Target, a nucleotidyltransferase domain-containing protein from Sphaerotilus sp.: MTFGIAQRHLDALRQVFARHATVDQVLVFGSRARGTARPGSDIDLAVMAPRMDDAEFTTLWNEIDALPILFKIDLLHWDRITNPALKQNAAREGRPLSLPATAKHTTASPT

Starting binder, a 117-residue nanobody: EVQLVESGGGLVQTGGSLRLSCTASGSISSFEAIGWYRQVPGTQYELVAGIKSNGQTFYEDSVKGRFTISRDNAKNTLYLQMNSLKPEDTGMYYCAGRLESKRGLSWGQGTQVTVSS

Predicted starting complex, target first:
């Protein structure tokens, strides 16, 4: 169980991200990256996507929010973070969430 | 602080039914999502069922068609109707919810469900 997250939930997150070729990397931060997460802790994600516009990020956010998960998933657009302390914390704590290499092909989504 | 209190657990035979209740000390409508987890002995906590503030419900695959989640906002109560119970459903059942104003889930104390063969 990576980051204290069930594999089923990790796979669902990865599949959503795989639909967005503009995503370069996703970092897990907060308690799940520090190894202090409890059952039901929030999932804090920073999305590194310099070419993603606001409309696509809203679409991504809505897709994540629609997942059948009780956990709160806080999704941040790394390249749009204006809060310096938040950006510093995410950078310090961030650990990569591995993504399928095929995120850039519409027909190559991992399933 | 909103407290969650479960009730309705017990011992039941295979094929039987139970209805779990979860009563909130504050407004249950304040939860963005609320649902049921279980811990089956020897396993991790498993999401059983949930309901979001927009009414969307979701279920773990092994309980679909057998369990029904619902809520009554006027009574501040979340329900889990469990039908066609199997020994594999045995475990401690927890009500858990996500409040907009709080990080993490708020958890109840749990109620034991035991399904005998």
């Amino acid at each position: 169980m990576t980051f204290g997250i069930a594999q089923r939930h990790l796979d669902a997150l990865r599949q959503v991200f795989a639909r967005h070729a503009t995503v370069d990397q996703v970092l897990v931060f907060g308690s799940r990256a520090r190894g202090t997460a409890r059952p039901g802790s929030d999932i804090d994600l920073a999305v590194m996507a310099p070419r993603m516009d606001d409309a696509e990020f809203t679409t991504l956010w809505n897709e994540i929010d629609a997942l059948p998960i009780l956990f709160k998933i806080d999704l941040l657009h790394w390249d749009r973070i204006t809060n310096p302390a938040l950006k510093q914390n995410a950078a310090r704590e961030g650990r990569p969430l591995s993504l399928p290499a095929t995120a850039k092909h519409t027909t190559a989504s991992p399933t | 602080e909103v407290q969650l209190v479960e009730s309705g657990g017990g011992l039941v035979q295979t094929g039987g039914s139970l209805r779990l209740s979860c009563t909130a000390s504050g407004s249950i409508s304040s939860f963005e999502a609320i649902g049921w987890y279980r811990q089956v002995p020897g396993t991790q906590y498993e999401l059983v069922a949930g309901i979001k503030s927009n009414g969307q419900t979701f279920y773990e695959d092994s309980v679909k068609g057998r369990f029904t989640i619902s809520r009554d906002n006027a009574k501040n109560t979340l329900y889990l109707q469990m039908n066609s119970l199997k020994p594999e459903d045995t475990g401690m059942y927890y009500c858990a919810g996500r409040l907009e104003s709080k990080r993490g889930l708020s958890w109840g104390q749990g109620t034991q469900v035991t399904v005998s063969s």

The site centres on the target loop from L67 to K72, with its hydrophobic run of P68, I69, L70 and F71. Beside it lie the target's P39, G40 and acidic D42, and part of its N-terminal region. The nanobody meets this surface with CDR2, CDR3 and one face of its framework. Numbering is sequential along each chain and follows no antibody scheme. All structures and binding outcomes here are computed, not measured.

The first variant is A96E+L105M, both in CDR3. A96 grazes target L70, while L105 rests against target G40, L70 and F71 and shares a backbone hydrogen bond with G40. If we introduce the pair, we see much looser predicted binding. No reliable pose emerges. A carboxylate beside a hydrophobic patch is a plausible cost, but its effect cannot be separated from that of the methionine.

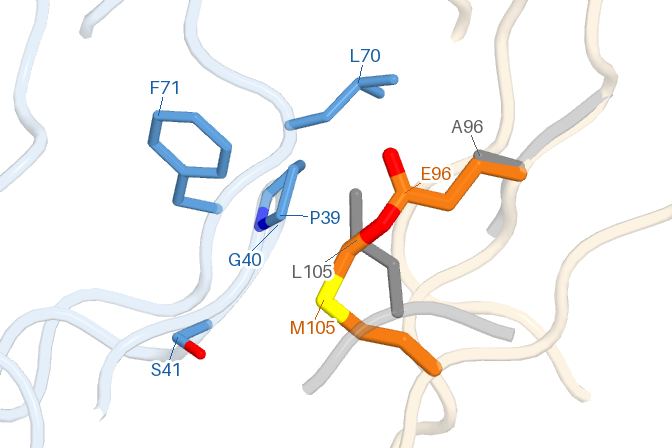
A96E+L105M laid onto the earlier pose near target G40, L70 and F71, with old side chains gray, new ones orange and target residues blue. Throughout, dashed lines are the polar contacts of just the one model drawn; the text follows the consensus of the predictions, so the two can differ.

Q56N+S101G alters a CDR2 glutamine that brushes target A66 and a CDR3 serine with no lasting contact. The model expects binding to rise. Neither new residue holds onto the target, so contacts do not explain the gain. Both replacements carry forward as the running best.

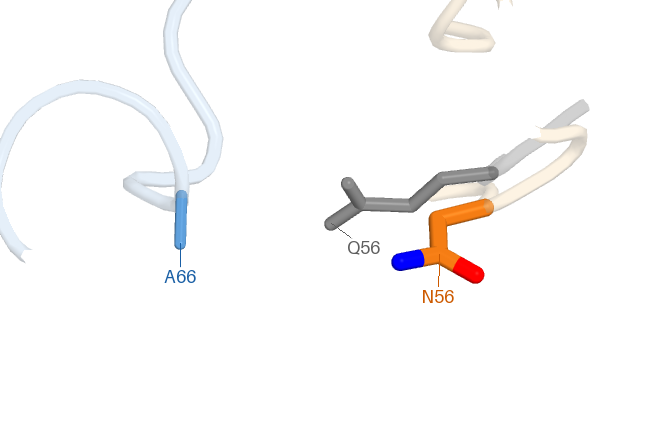
Q56N beside target A66.

R103E reverses the charge of a CDR3 arginine that forms salt bridges with target D42 and D44. It weakens predicted binding and is set aside. The glutamate only skims D42, and the likely cost is trading attraction to an acidic patch for a charge of the same sign.

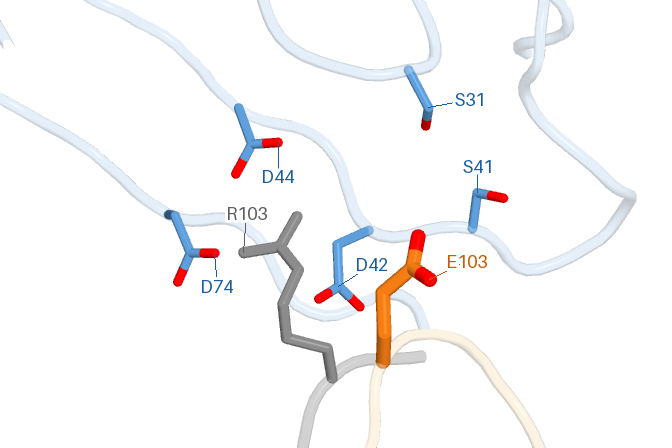
R103E near target D42, D44 and D74.

I34Q+T57I+R103E combines the same reversal with replacements at I34, a CDR1 residue lightly touching target L70, and T57, which has no stable contact. Predicted affinity stands above that of the running best, and all three are kept. Q34 still only grazes L70, I57 stays off the target, and E103 sits near the like charge of target D42. Framework Y37, however, gains packing and a hydrogen bond with target H9, plus a hydrogen bond to the L70 backbone, while binder Y45 leaves target P39. This reseating may outweigh the lost salt bridges, though no single replacement can be credited.

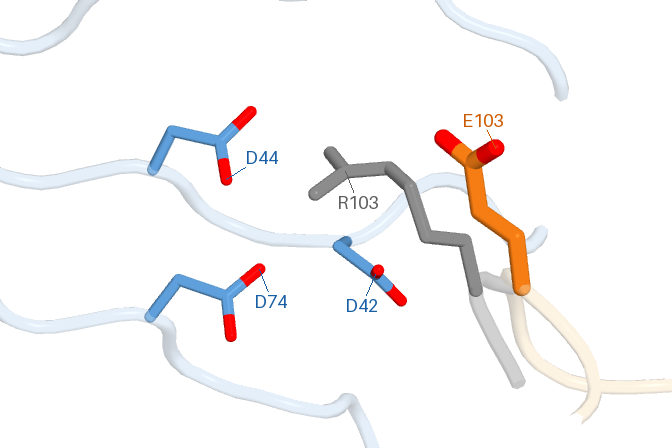
R103E in the triple variant, with target D42, D44 and D74.

E32L replaces a CDR1 glutamate that makes no persistent contact. The variant's affinity is estimated to be far lower than that of the running best. L32 also stays off the target, but binder Y37 loses its new contacts and Y45 returns to target P39. Position 32 may influence how the framework sits, perhaps through the shape of CDR1.

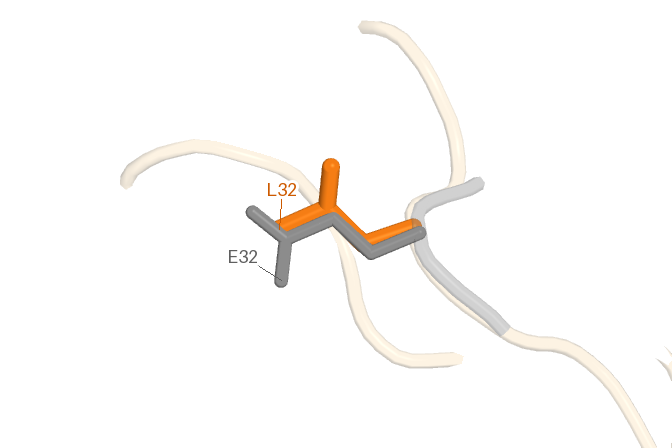
E32L, with no target residue close enough to draw.

F58K+G104D puts charges at two contact positions: F58 in CDR2 lies against target P68 and L70, and the backbone of G104 hydrogen-bonds to target D42. With both introduced, predicted binding is much looser. The model cannot place the binder with confidence. Lysine would face nonpolar residues and aspartate another acid, so either could be responsible.

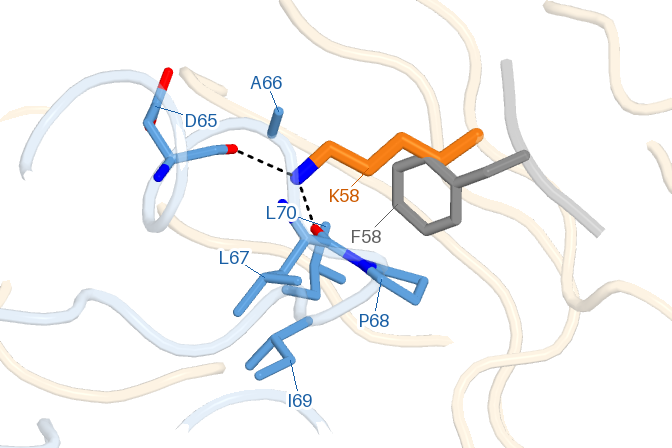
F58K near target P68, I69 and L70.

F58N alone removes the same ring from target P68 and L70. Here the model expects binding to rise, and the variant becomes the running best. N58 retains the P68 contact, and binder K52 adds a hydrogen bond to the backbone of target I69. A smaller, neutral polar side chain may give the lysine better access to that loop.

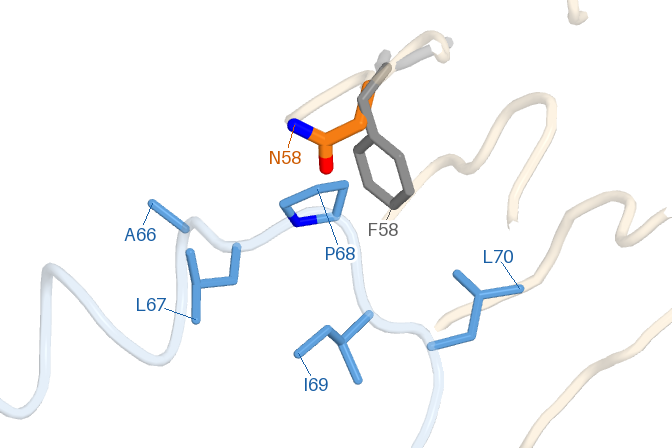
F58N beside the target stretch from A66 to L70.

N58I+L105V changes the asparagine against target P68 and the leucine against target G40, L70 and F71. The pair greatly weakens predicted binding, leaving no dependable pose. Both new residues branch close to the backbone, and valine may be too short to fill the leucine's place, but their effects are not separated.

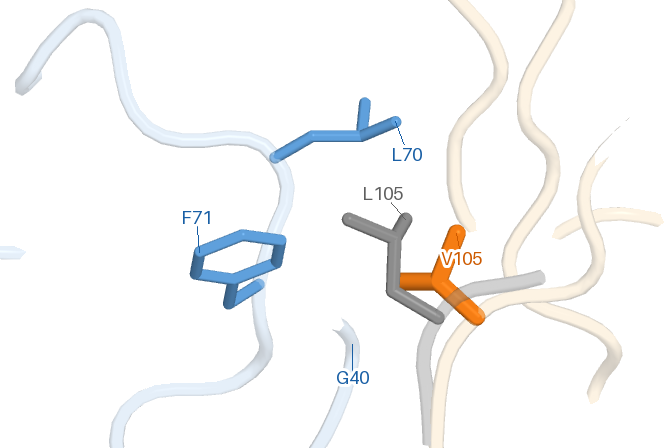
L105V with target G40, L70 and F71.

K52W replaces the CDR2 lysine that hydrogen-bonds to the backbone of target D65, L67 and I69. Computed affinity stands below that of the running best. Tryptophan lies against target P68 and L70 instead, and binder Q44 loses its contact with target M1. The added packing apparently does not repay the loss of an amino group that can serve several backbone carbonyls.

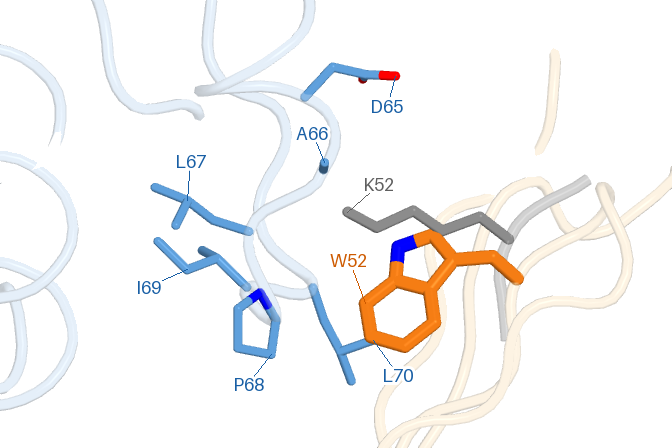
K52W along the target stretch from D65 to L70.

R98L+G104V changes two CDR3 contacts. R98 hydrogen-bonds to the backbone of target L70 and lies along F71 and K72, while G104 bonds through its backbone to target D42. Affinity is estimated to be far lower than that of the running best, and no convincing complex forms. Leucine cannot supply the arginine's hydrogen bond, and valine may strain a backbone shape suited to glycine.

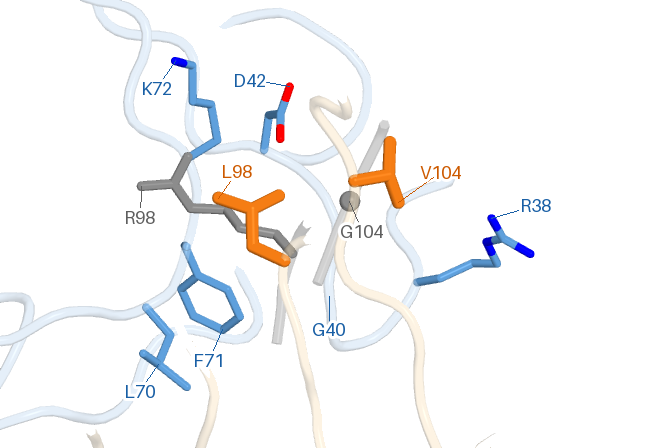
R98L+G104V near target D42, L70, F71 and K72.

G35T+A96T+L105Y enlarges three residues around target L70: G35 and A96 just reach it, and L105 is seated against it. If we introduce all three, we see much looser modelled binding. The binder's placement becomes uncertain. Crowding around L70 is a reasonable guess, without singling out any one replacement.

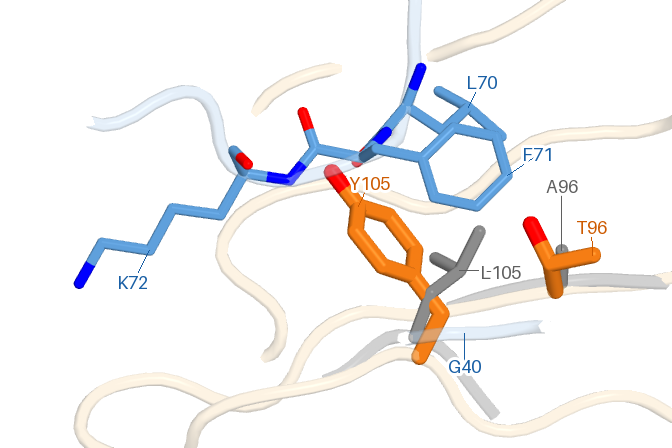
L105Y and A96T laid onto the earlier pose, with target G40, L70, F71 and K72.

A33P replaces a CDR1 alanine in marginal contact with target L70. The model expects binding to fall sharply. Proline makes no lasting contact, binder R98 comes off target F71, and binder Q44 comes off target M1, although the E103 backbone gains a hydrogen bond to target R38. Proline's constrained backbone probably reshapes CDR1 and shifts the wider interface.

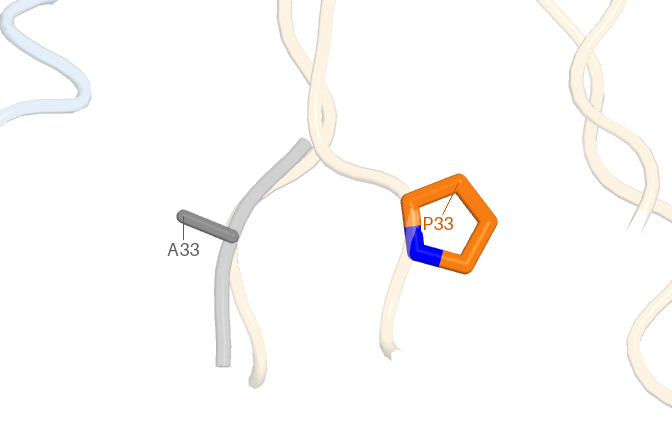
A33P with the old binder laid onto the new pose and no target residue near enough to draw.

Q34I+N58F restores two starting residues, where Q34 skims target L70 and N58 touches target P68. This strongly weakens predicted binding. F58 covers target P68, I69 and L70, and binder Y45 regains target P39, but Y37 loses target H9 and its hydrogen bond to the L70 backbone. Those Y37 contacts are present in the earlier running best carrying Q34 with F58, which suggests that glutamine at 34 supports them.

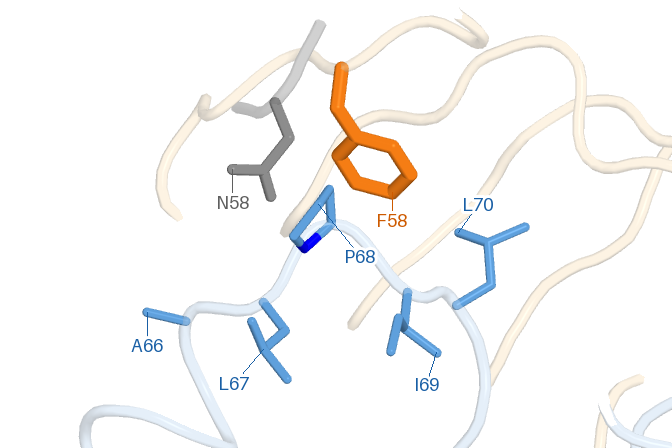
N58F near target P68, I69 and L70.

A96F+G104Q+L105E changes the alanine bordering target L70, the glycine bonded to target D42 and the leucine on target G40, L70 and F71. Predicted affinity stands far below that of the running best. There is no trustworthy pose to inspect. Charge on the hydrophobic patch, added bulk and lost glycine flexibility could each contribute.

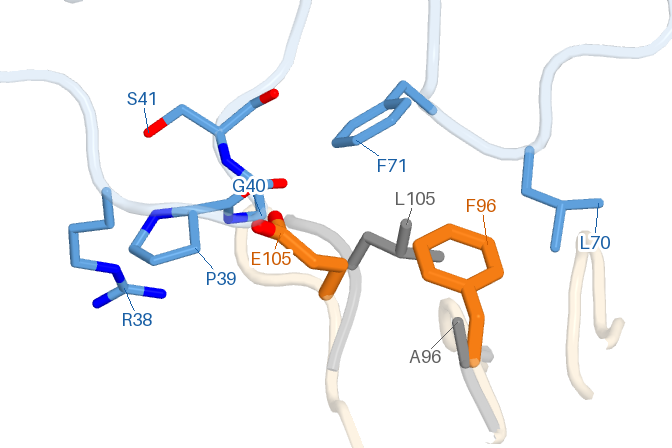
L105E and A96F laid onto the earlier pose, near target P39, G40, L70 and F71.

E103I removes the glutamate lying close to target D42. The variant's affinity is estimated to be lower than that of the running best. Isoleucine makes no sustained contact, so relieving the like-charge pairing is not enough to help. This position may be exposed to solvent and better suited to a polar side chain.

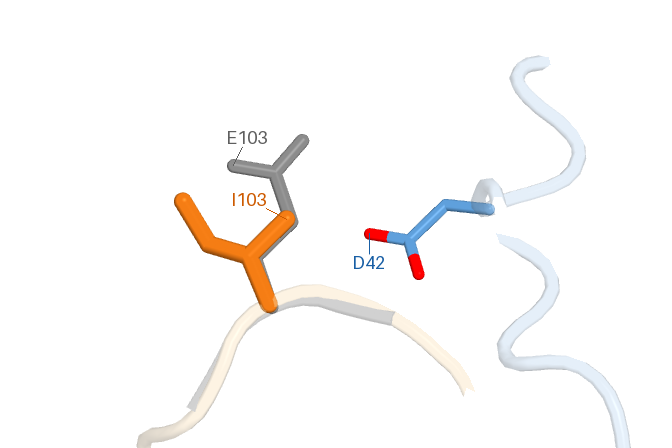
E103I beside target D42.

G35F+G104K gives side chains to two glycines, one at the edge of target L70 and the other hydrogen-bonded to target D42. With these introduced, we see much looser predicted binding and no settled pose. Lysine could in principle complement D42, but one or both positions seem to lack room for a large residue.

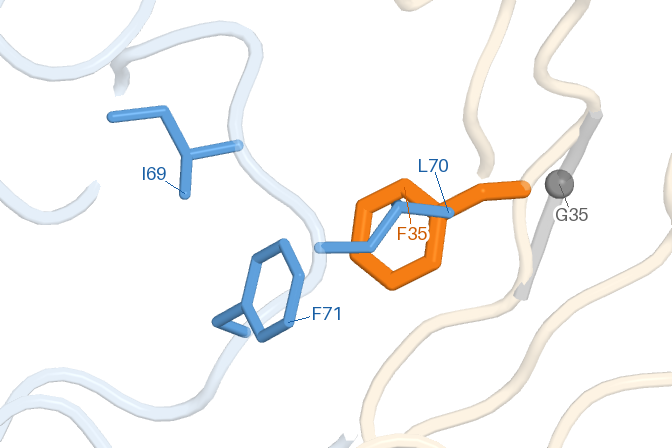
G35F laid onto the earlier pose, with target I69, L70 and F71.

E103S puts a small, neutral polar residue in place of the glutamate near target D42. The model expects binding to hold, and the running best keeps E103. Serine makes only faint contact with D42. Taken with the isoleucine result, this suggests that polarity matters more here than the negative charge does.

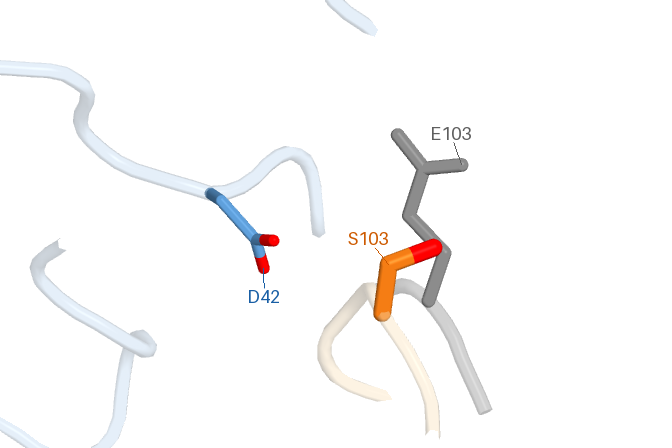
E103S beside target D42.

K52Y+N58V+E103R replaces the lysine bonded to the target backbone, the asparagine on target P68 and the glutamate near target D42. Together they severely weaken predicted binding, and the model finds no secure placement. Arginine might restore salt bridges, but any such benefit appears to be overwhelmed, plausibly by the changes in CDR2.

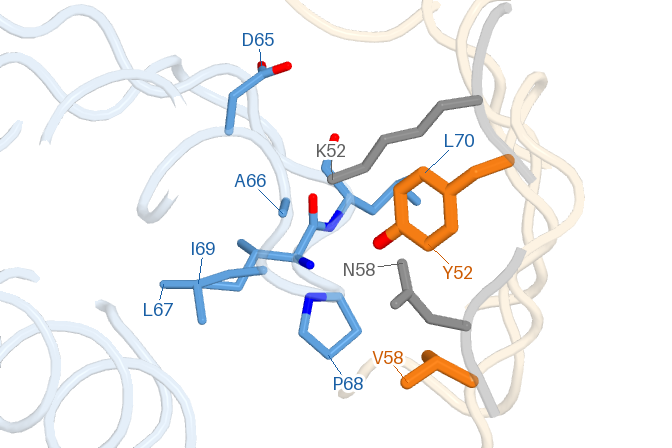
K52Y and N58V along the target stretch from D65 to L70.

G104Y changes only the glycine whose backbone bonds to target D42. Computed affinity stands far below that of the running best. Tyrosine leans on target G40, but the D42 hydrogen bond is gone, as are the contacts of binder R98 with target F71 and binder Q44 with target M1. CDR3 probably relies on glycine's small size or flexibility here, consistent with every other variant that replaces it.

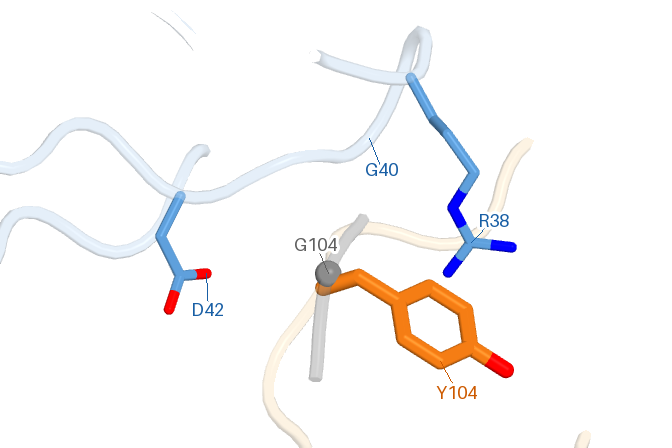
G104Y near target R38, G40 and D42.

The best design overall is the one reached with F58N, carrying I34Q+Q56N+T57I+F58N+S101G+R103E. Its predicted binding is far stronger than that of the starting nanobody, and its interface is modelled with confidence.

Final sequence: EVQLVESGGGLVQTGGSLRLSCTASGSISSFEAQGWYRQVPGTQYELVAGIKSNGNINYEDSVKGRFTISRDNAKNTLYLQMNSLKPEDTGMYYCAGRLEGKEGLSWGQGTQVTVSS

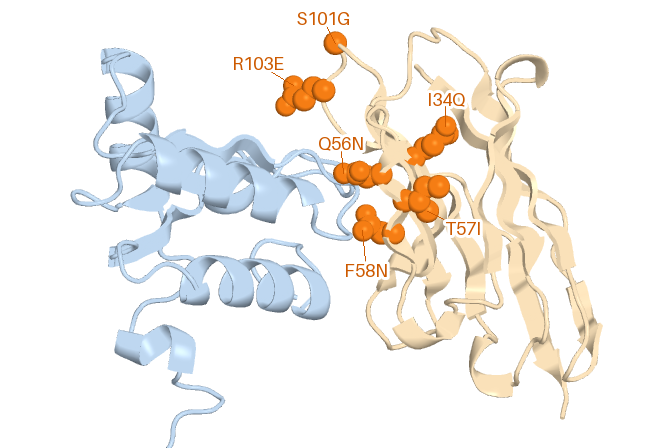
The final complex, with the target pale blue, the binder pale orange and side chains that differ from the start as orange spheres.

The predictions favor a binder that surrounds target L70 and F71 with nonpolar surface while hydrogen-bonding to the neighbouring backbone. Binder L47, L105 and W107 supply packing, and Y37 and R98 combine packing with bonds to the L70 backbone, Y37 also engaging target H9. At the rim, binder Q44 meets target M1, A6 and Q7, and binder E46 and E60 form salt bridges with target R8. These framework roles rest on the modelled structure alone, and R98 and L105 are only ever replaced alongside other residues.

The preferred side chains on the binder are lysine at 52 to reach backbone carbonyls, a small neutral polar residue such as asparagine at 58, glycine at 104, and probably glutamine at 34 and leucine at 105. Position 103 appears to suit polar residues: arginine beats glutamate in an early background, and serine matches glutamate in the final one. The predictions argue against an aromatic at 52, a hydrophobic residue at 32 or 103, proline at 33 and, on the evidence of combined replacements, extra bulk at 35 and 96, where small residues seem to leave room for target L70.